# Mutating a minibinder against an ADP-ribosylation factor

The target is ADP-ribosylation factor from Anaeramoeba flamelloides.

Target sequence: MGGFFSKLFDGLFQKKVRILILGLDSAGKTTILYKLQIGEVVETTPTVGFNMETVERESVKFQAFDLGGQESLRPYWRYYYNDIDGVIYVVDSSDRDRLRTSVKEFQLMLKEDELKNAAVLVYANKQDLPDPLSPTEITQALNLTEIKNQPWSIFKCSAIDPKDEGIEQGMEWLANTLKKND

Starting binder sequence: RFNGMTVEEAKEIVDKDPEAKKYYKEIYEDHKNEPGINPEDFEDENSPIFQFLIQMLAERVLDKQ

Modelled complex:
Amino acid sequence: MGGFFSKLFDGLFQKKVRILILGLDSAGKTTILYKLQIGEVVETTPTVGFNMETVERESVKFQAFDLGGQESLRPYWRYYYNDIDGVIYVVDSSDRDRLRTSVKEFQLMLKEDELKNAAVLVYANKQDLPDPLSPTEITQALNLTEIKNQPWSIFKCSAIDPKDEGIEQGMEWLANTLKKND
Amino acid sequence: RFNGMTVEEAKEIVDKDPEAKKYYKEIYEDHKNEPGINPEDFEDENSPIFQFLIQMLAERVLDKQ
Repeated sequence: MGGFFSKLFDGLFQKKVRILILGLDSAGKTTILYKLQIGEVVETTPTVGFNMETVERESVKFQAFDLGGQESLRPYWRYYYNDIDGVIYVVDSSDRDRLRTSVKEFQLMLKEDELKNAAVLVYANKQDLPDPLSPTEITQALNLTEIKNQPWSIFKCSAIDPKDEGIEQGMEWLANTLKKND
Repeated sequence: RFNGMTVEEAKEIVDKDPEAKKYYKEIYEDHKNEPGINPEDFEDENSPIFQFLIQMLAERVLDKQ
């Protein structure tokens, strides 16, 4: 009984959410977006300012905005913060040289009133590379445990690994979290 | 899948919306005197800043419709 009716209503009662994918340039944001969309590491079409895709998981329809992460663009990220239900923040786990910068941008993002109720998903990406920062080290660097009024979680991943499970696990967490925030 | 918006498409959308054009000017005024900012980046259609902002404003215009 439930299966038939569920199929009949899937398109009518699907929750729709807007999310941002943020992080420094080269962190793997666009690779993650397309892996979620088509399941592969494939060519991208350059777009002006951002990439946007619709992704469906766990009966949630995500409108995902992958913003350019170059230093010159980061001051302008906040103009995309309107009506955002969740943020995916991508950290390059192999890039110790820019960890402090990644932490700074994360903290600036968290200060914005427009994001005060957004769920926060962190991807510790590029775990396939040698001697990566652990999820624990990234949790500590980003001070995630100090986030008291927003749901947050962190998942390790490797966007280029066809066998990676971390990206999907993070999206399942995000989808289930956003369904609860009716 | 991709709803990629060209710079030209975004410009056309924003150009037809007086409130979007006003908001662009406000963003420029807020940032023009910041250290390291080149004011011409807000007018140069090839600059990453112009492309980033014009696409944001075009999305806001379309979202209102």

Every structure and binding outcome described here is predicted by computation, not measured.

## I27V/F42L/L53V

The starting binder is our first template, the design each candidate is built on and compared with. Its I27 rests against target Y79, while its F42 and L53 meet target Y76.

For I27V/F42L/L53V, predicted binding to the target is lower, so the template stays. The candidate cannot be placed reliably. All three side chains shrink, which may leave the target tyrosines poorly covered.

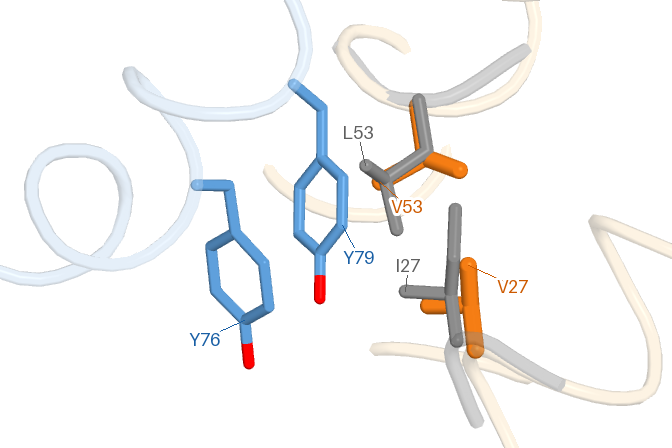
I27V and L53V are overlaid on the earlier pose near target Y76 and Y79, with old side chains gray, new ones orange and target residues blue. Throughout, dashed lines are the polar contacts of just the one model drawn; the text follows the consensus of the predictions, so the two can differ.

## F2Y/F52Y

Binder F2, in a loop, grazes target N51. Binder F52, on helix 4, nestles among target G49, L67, L73, Y76, W77 and Y80.

Set against the template, this candidate's predicted affinity comes out far behind, and it is dropped. No dependable complex emerges. A hydroxyl at position 52 may be hard to bury in such nonpolar surroundings, although F2Y could contribute.

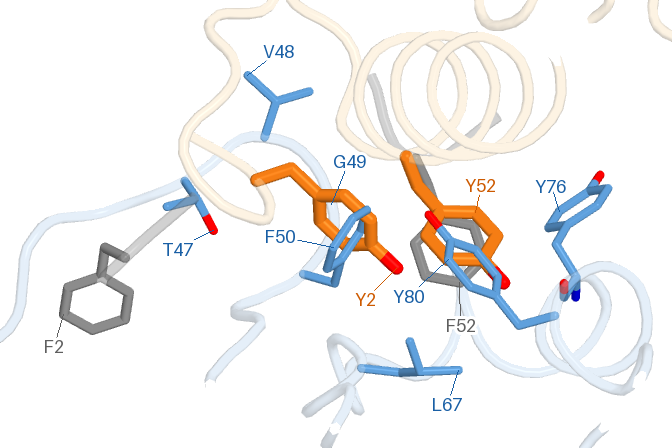
F52Y and F2Y are overlaid on the earlier pose, with target residues including F50, L67, Y76 and Y80.

## M5F/I49F

Binder loop residue M5 has no lasting contact with the target, whereas I49 on helix 4 leans on target Y76.

M5F/I49F is expected to lower affinity sharply, so neither mutation is kept. The binding geometry is uncertain, but a rigid ring may be too bulky for the space isoleucine fills.

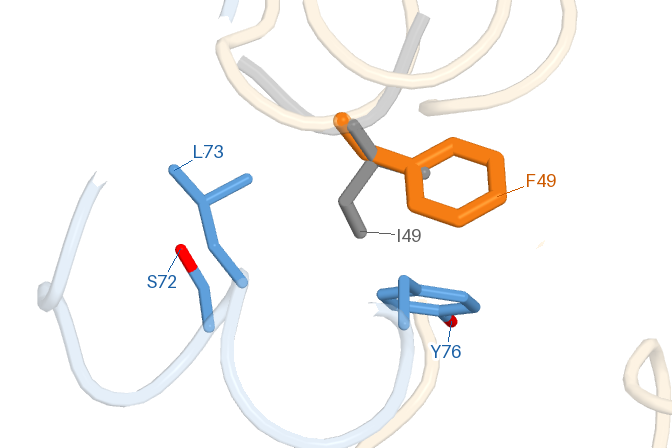
I49F is overlaid on the earlier pose beside target S72, L73 and Y76.

## R1K/Y23V/M56I

In the binder, terminal R1 has no regular partner, and Y23 on helix 2 brushes target Y79. Binder M56 on helix 4 lies against target Y79 and Y80, with a backbone hydrogen bond to the latter.

In this candidate, the modelled bond with the target is about as strong as in the template, which is retained. Binder I56 still meets both tyrosines but lacks the hydrogen bond. The binder shifts, and its E59 gains a salt bridge to target K61 and a hydrogen bond to target Q63, so gains may offset losses.

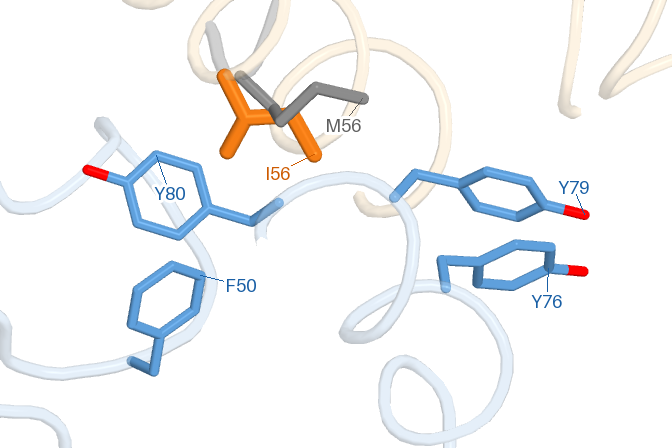
M56I is shown with target F50, Y76, Y79 and Y80, the old binder overlaid on the new pose.

## F42Y/P48E

Binder F42 on helix 3 contacts target Y76, and binder P48 on helix 4 contacts target L73.

For F42Y/P48E, predicted binding is higher, and this candidate becomes the template. Its Y42 keeps the ring contact and adds a hydrogen bond to target Y76, while its E48 hydrogen-bonds to target Q70 and S72. Adding polar partners while preserving aromatic packing probably helps, though either mutation could be responsible.

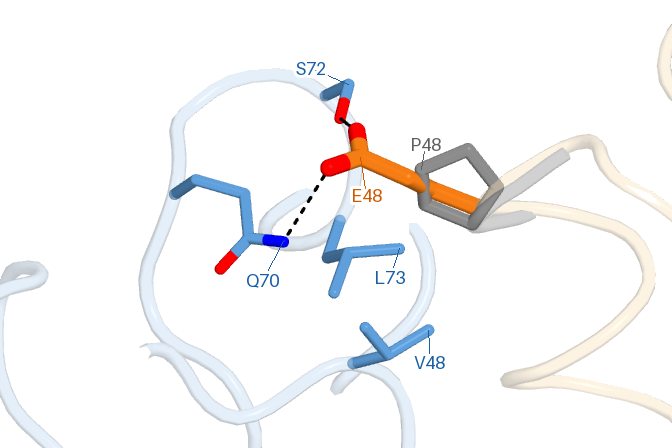
P48E is shown with target V48, Q70, S72 and L73.

## I49F/R60K

Both positions lie on binder helix 4, where I49 meets target Y76 and R60 lightly touches target Y79 and N82.

The computed affinity of I49F/R60K falls far behind that of the template, which stands. The candidate finds no convincing placement. This second large loss involving I49F suggests crowding beside target Y76, although the mutation has company both times.

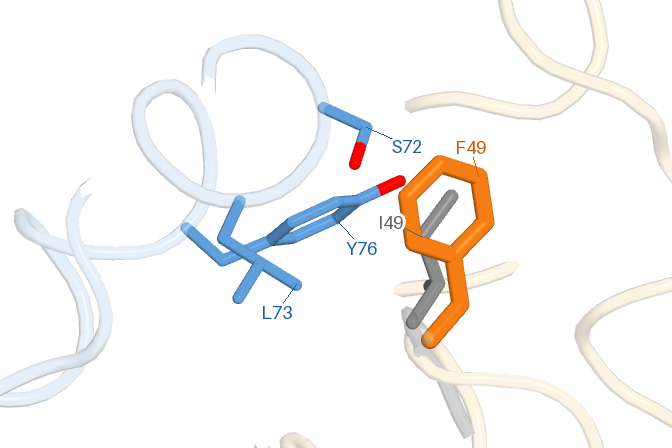
I49F is shown near target S72, L73 and Y76.

## Y23E/E34D/Q55F

Binder Y23 skims target Y79, and binder loop residue E34 has no persistent partner. Binder Q55 on helix 4 lies against target F50.

Y23E/E34D/Q55F is expected to raise affinity, and all three mutations enter the template. The binder repositions, with F55 on target P46, F2 on target T44 and P46, and H31 reaching target P75. Its contacts with target V48, G49 and L67 fade. The new ring packing plausibly outweighs those losses, but the gain cannot be assigned to Q55F alone.

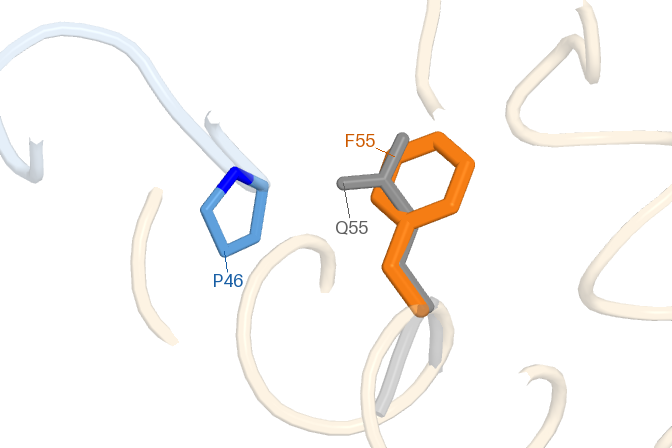
Q55F is shown with target P46, the old binder overlaid on the new pose.

## I27K/F52Y/R60K

Binder I27 on helix 2 now touches target Y76 and Y79, and binder F52 sits among target P46, F50, L73, Y76, W77 and Y80. Binder R60 hydrogen-bonds to the backbone of target Y79.

In this candidate, the predicted association is far weaker than in the template, and it is discarded without a trustworthy structure. Both I27K and F52Y put polar groups into nonpolar contacts, a likely cost, and lysine may not reproduce the arginine's hydrogen bond.

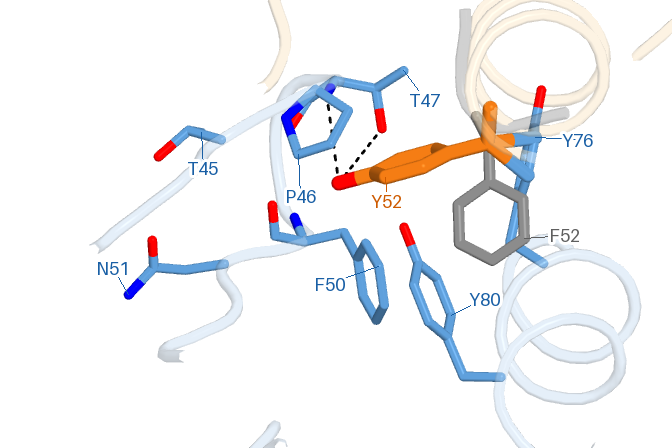
F52Y is shown with target residues including P46, F50, Y76 and Y80.

## E23L/E48P/D63E

Binder E23 grazes target N82, and binder E48 hydrogen-bonds to target Q70 and S72. On helix 4, binder D63 forms a salt bridge with target K61 near the like-charged target E56.

E23L/E48P/D63E is expected to leave affinity essentially intact, and the template is unchanged. Binder E63 keeps both charged neighbours, while P48 gives up the hydrogen bonds. Those bonds therefore seem dispensable, unless the other mutations compensate.

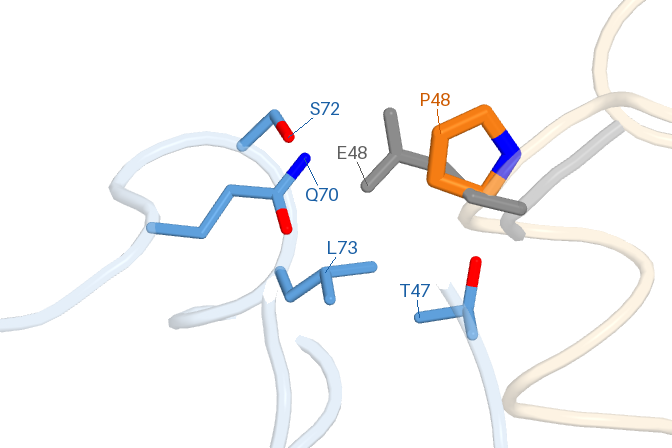
E48P is shown with target T47, Q70, S72 and L73.

## F55Q/E59I

On binder helix 4, F55 covers target P46, and E59 pairs with target K61 and hydrogen-bonds to target Q63.

For F55Q/E59I, modelled binding holds steady, so the template remains. The binder moves, bringing Q55 back to target F50 and setting I59 against target F50 and F65. Hydrophobic packing appears to substitute for the lost polar links.

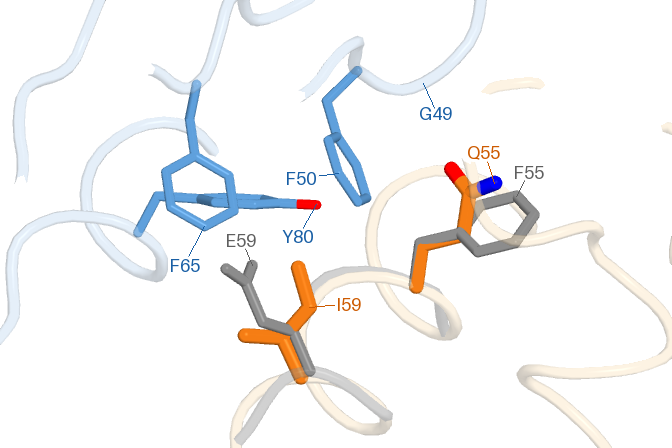
E59I and F55Q are shown with target G49, F50, F65 and Y80, the old binder overlaid on the new pose.

## M56P/D63E

Binder M56 spans target Y79 and Y80, while binder D63 pairs with target K61.

Against the template, the predicted affinity of M56P/D63E comes out behind, and it is set aside. Binder P56 reaches only target Y80, and E63 makes no salt bridge. Since D63E was tolerated earlier, proline is the likelier cause: it is short and tends to distort helices.

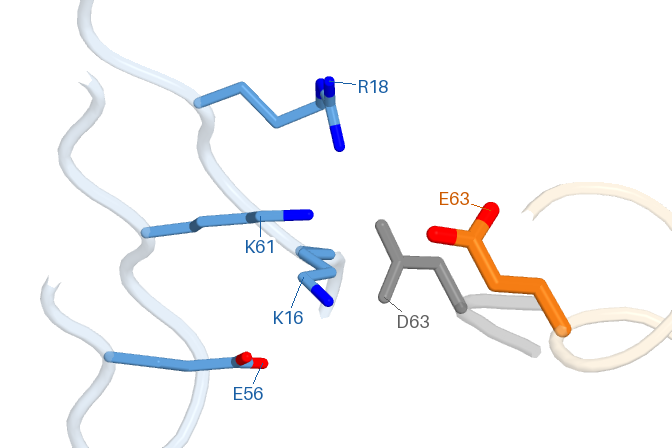
D63E is shown with target K16, R18, E56 and K61.

## F2V/F52K

Binder F2 lies along target T44, T45 and P46, and binder F52 occupies the hydrophobic patch around target W77.

F2V/F52K is expected to lower affinity greatly and is not carried forward. No reliable arrangement is found. Burying a charge among aromatic rings is probably costly, and valine offers less surface to the target loop.

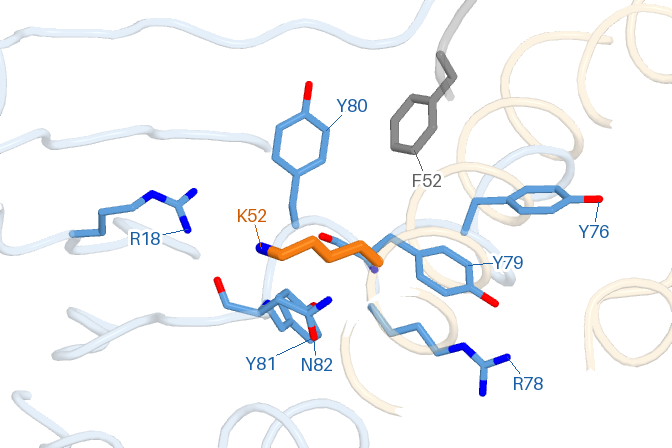
F52K is overlaid on the earlier pose, with target residues including Y76, Y79 and Y80.

## H31F/Y42L

Binder H31 on helix 2 touches target P75, Y76 and Y79 and hydrogen-bonds to target R78 and Y79. Binder Y42 both touches and hydrogen-bonds to target Y76.

In this candidate, the computed bond with the target is much weaker, so the template is kept. The complex is too uncertain to inspect, but neither new side chain can form a hydrogen bond, which may explain the loss. Leucine at position 42 also featured in an earlier decline, hinting that the ring matters.

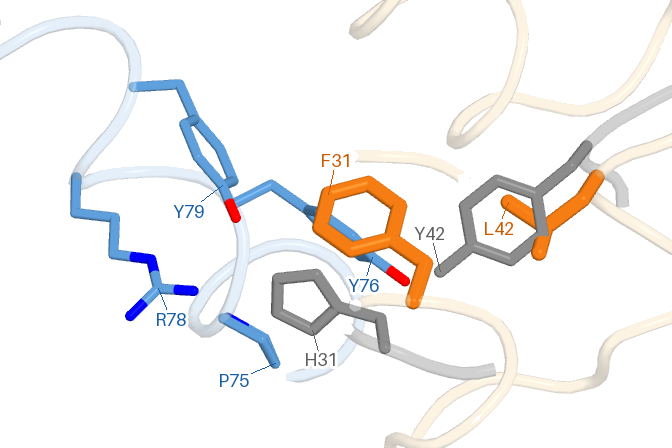
H31F and Y42L are overlaid on the earlier pose beside target P75, Y76, R78 and Y79.

## E12A/I37V

Binder E12 on helix 1 has no stable target contact, and binder loop residue I37 only brushes target Y76.

For E12A/I37V, predicted binding is higher, making this the new template. Neither new residue engages the target consistently, so the contacts do not explain the gain.

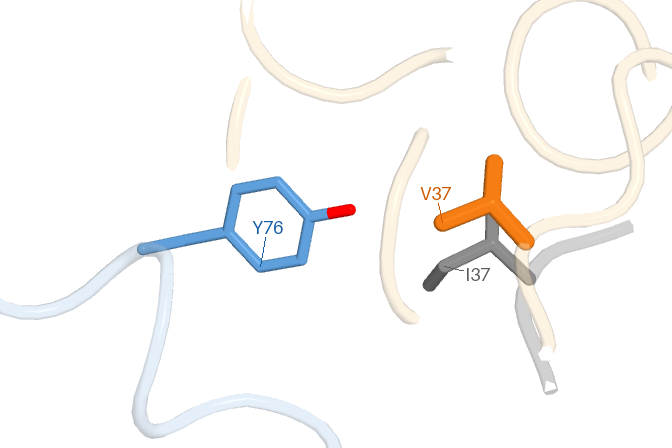
I37V is shown with target Y76.

## E40S/D41S

E40 and D41 are acidic neighbours on binder helix 3, both without a regular target partner.

The modelled affinity of E40S/D41S trails the template's, and both acids stay. The serines make no lasting contact either, while binder E48 loses its packing against target T47. The effect is presumably indirect, perhaps because serine supports helices poorly.

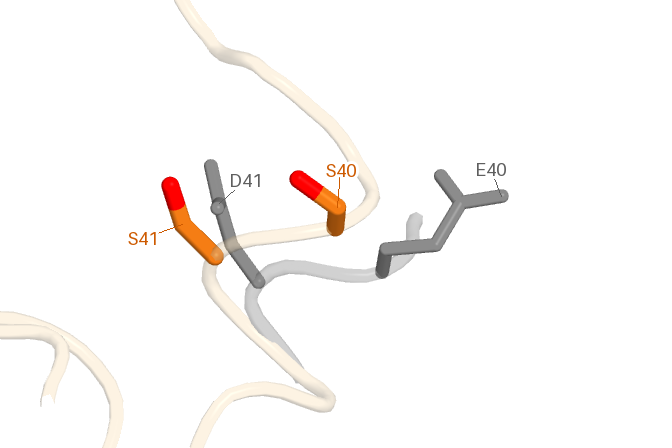
E40S and D41S are shown with no target residue close enough to draw.

## A10Q/N38S/E45L

Binder A10 sits on helix 1, and N38 and E45 sit in binder loops. None maintains contact with the target.

A10Q/N38S/E45L is expected to raise affinity and becomes the template. The new residues also stay off the interface. Elsewhere, binder F55 gains target T44 and binder E59 hydrogen-bonds to target Y80, while binder F2 and F52 release target T44 and P46, respectively. This resettling may help, but its link to the mutations is unclear.

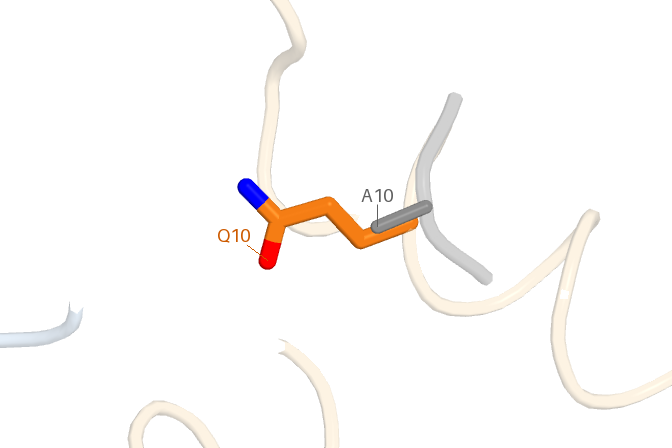
A10Q is shown with no target residue near enough to draw.

## I27L/F55H/D63H

Binder I27 meets target Y76 and Y79, binder F55 covers target T44 and P46, and binder D63 pairs with target K61.

In this candidate, the predicted association is far weaker than in the template, which stays. Binder H55 hydrogen-bonds to target Y80, and binder H63 to target E56 and K61. However, the salt bridge disappears, binder L27 and Y42 lose target Y76, and binder H31 loses target P75. New hydrogen bonds apparently cannot repay these losses.

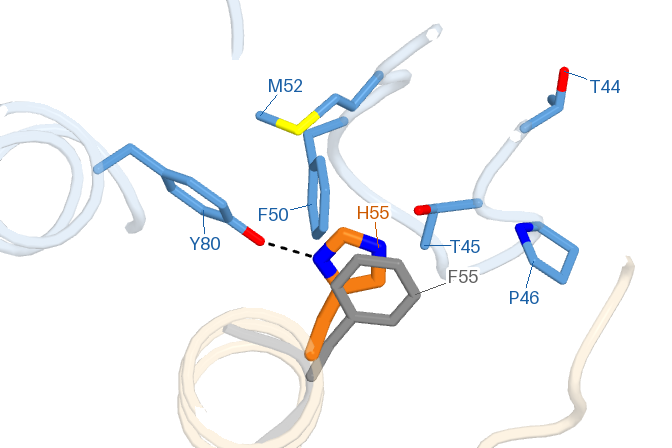
F55H is shown with target T44, T45, P46, F50, M52 and Y80.

## What this target wants from a binder

The best design combines F42Y/P48E, Y23E/E34D/Q55F, E12A/I37V and A10Q/N38S/E45L. It has a confidently modelled interface and is predicted to bind far better than the starting binder.

Final sequence: RFNGMTVEEQKAIVDKDPEAKKEYKEIYEDHKNDPGVSPEDYEDLNSEIFQFLIFMLAERVLDKQ

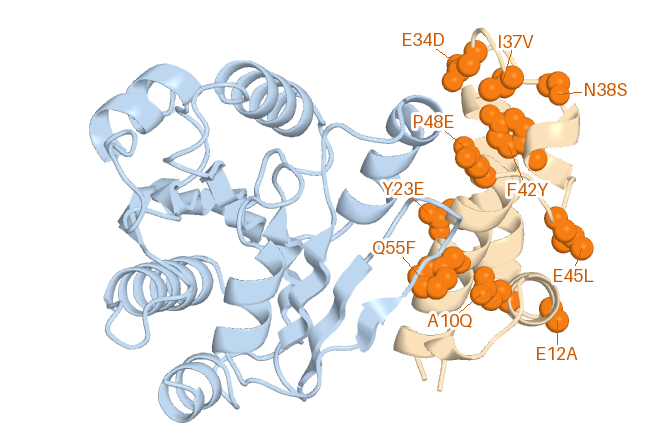
The final complex shows the target in pale blue and the binder in pale orange, with side chains that differ from the start as orange spheres.

The predictions favor close hydrophobic coverage of target Y76, Y79 and Y80. In the binder, that means phenylalanine at 52, supported by the nonpolar I27, I49, L53 and M56. Binder H31 and Y42 supply rings that both pack and hydrogen-bond.

Around this core, the favored design places F55 against target T44 and P46, pairs E59 and D63 with target K61, and links R60 to the backbone of target Y79. The edge seems more adaptable, since candidates with proline at 48, or glutamine at 55 alongside isoleucine at 59, come out even. Positions outside the interface also affect predicted affinity, for unclear reasons.

The predictions argue against shrinking the side chains around target Y76 and Y79. In the binder, they also disfavor a hydroxyl or charge at 52, a bulky ring at 49, proline at 56, and removing the polar groups at 31 and 42. Each of these preferences is inferred from mutations made in combination.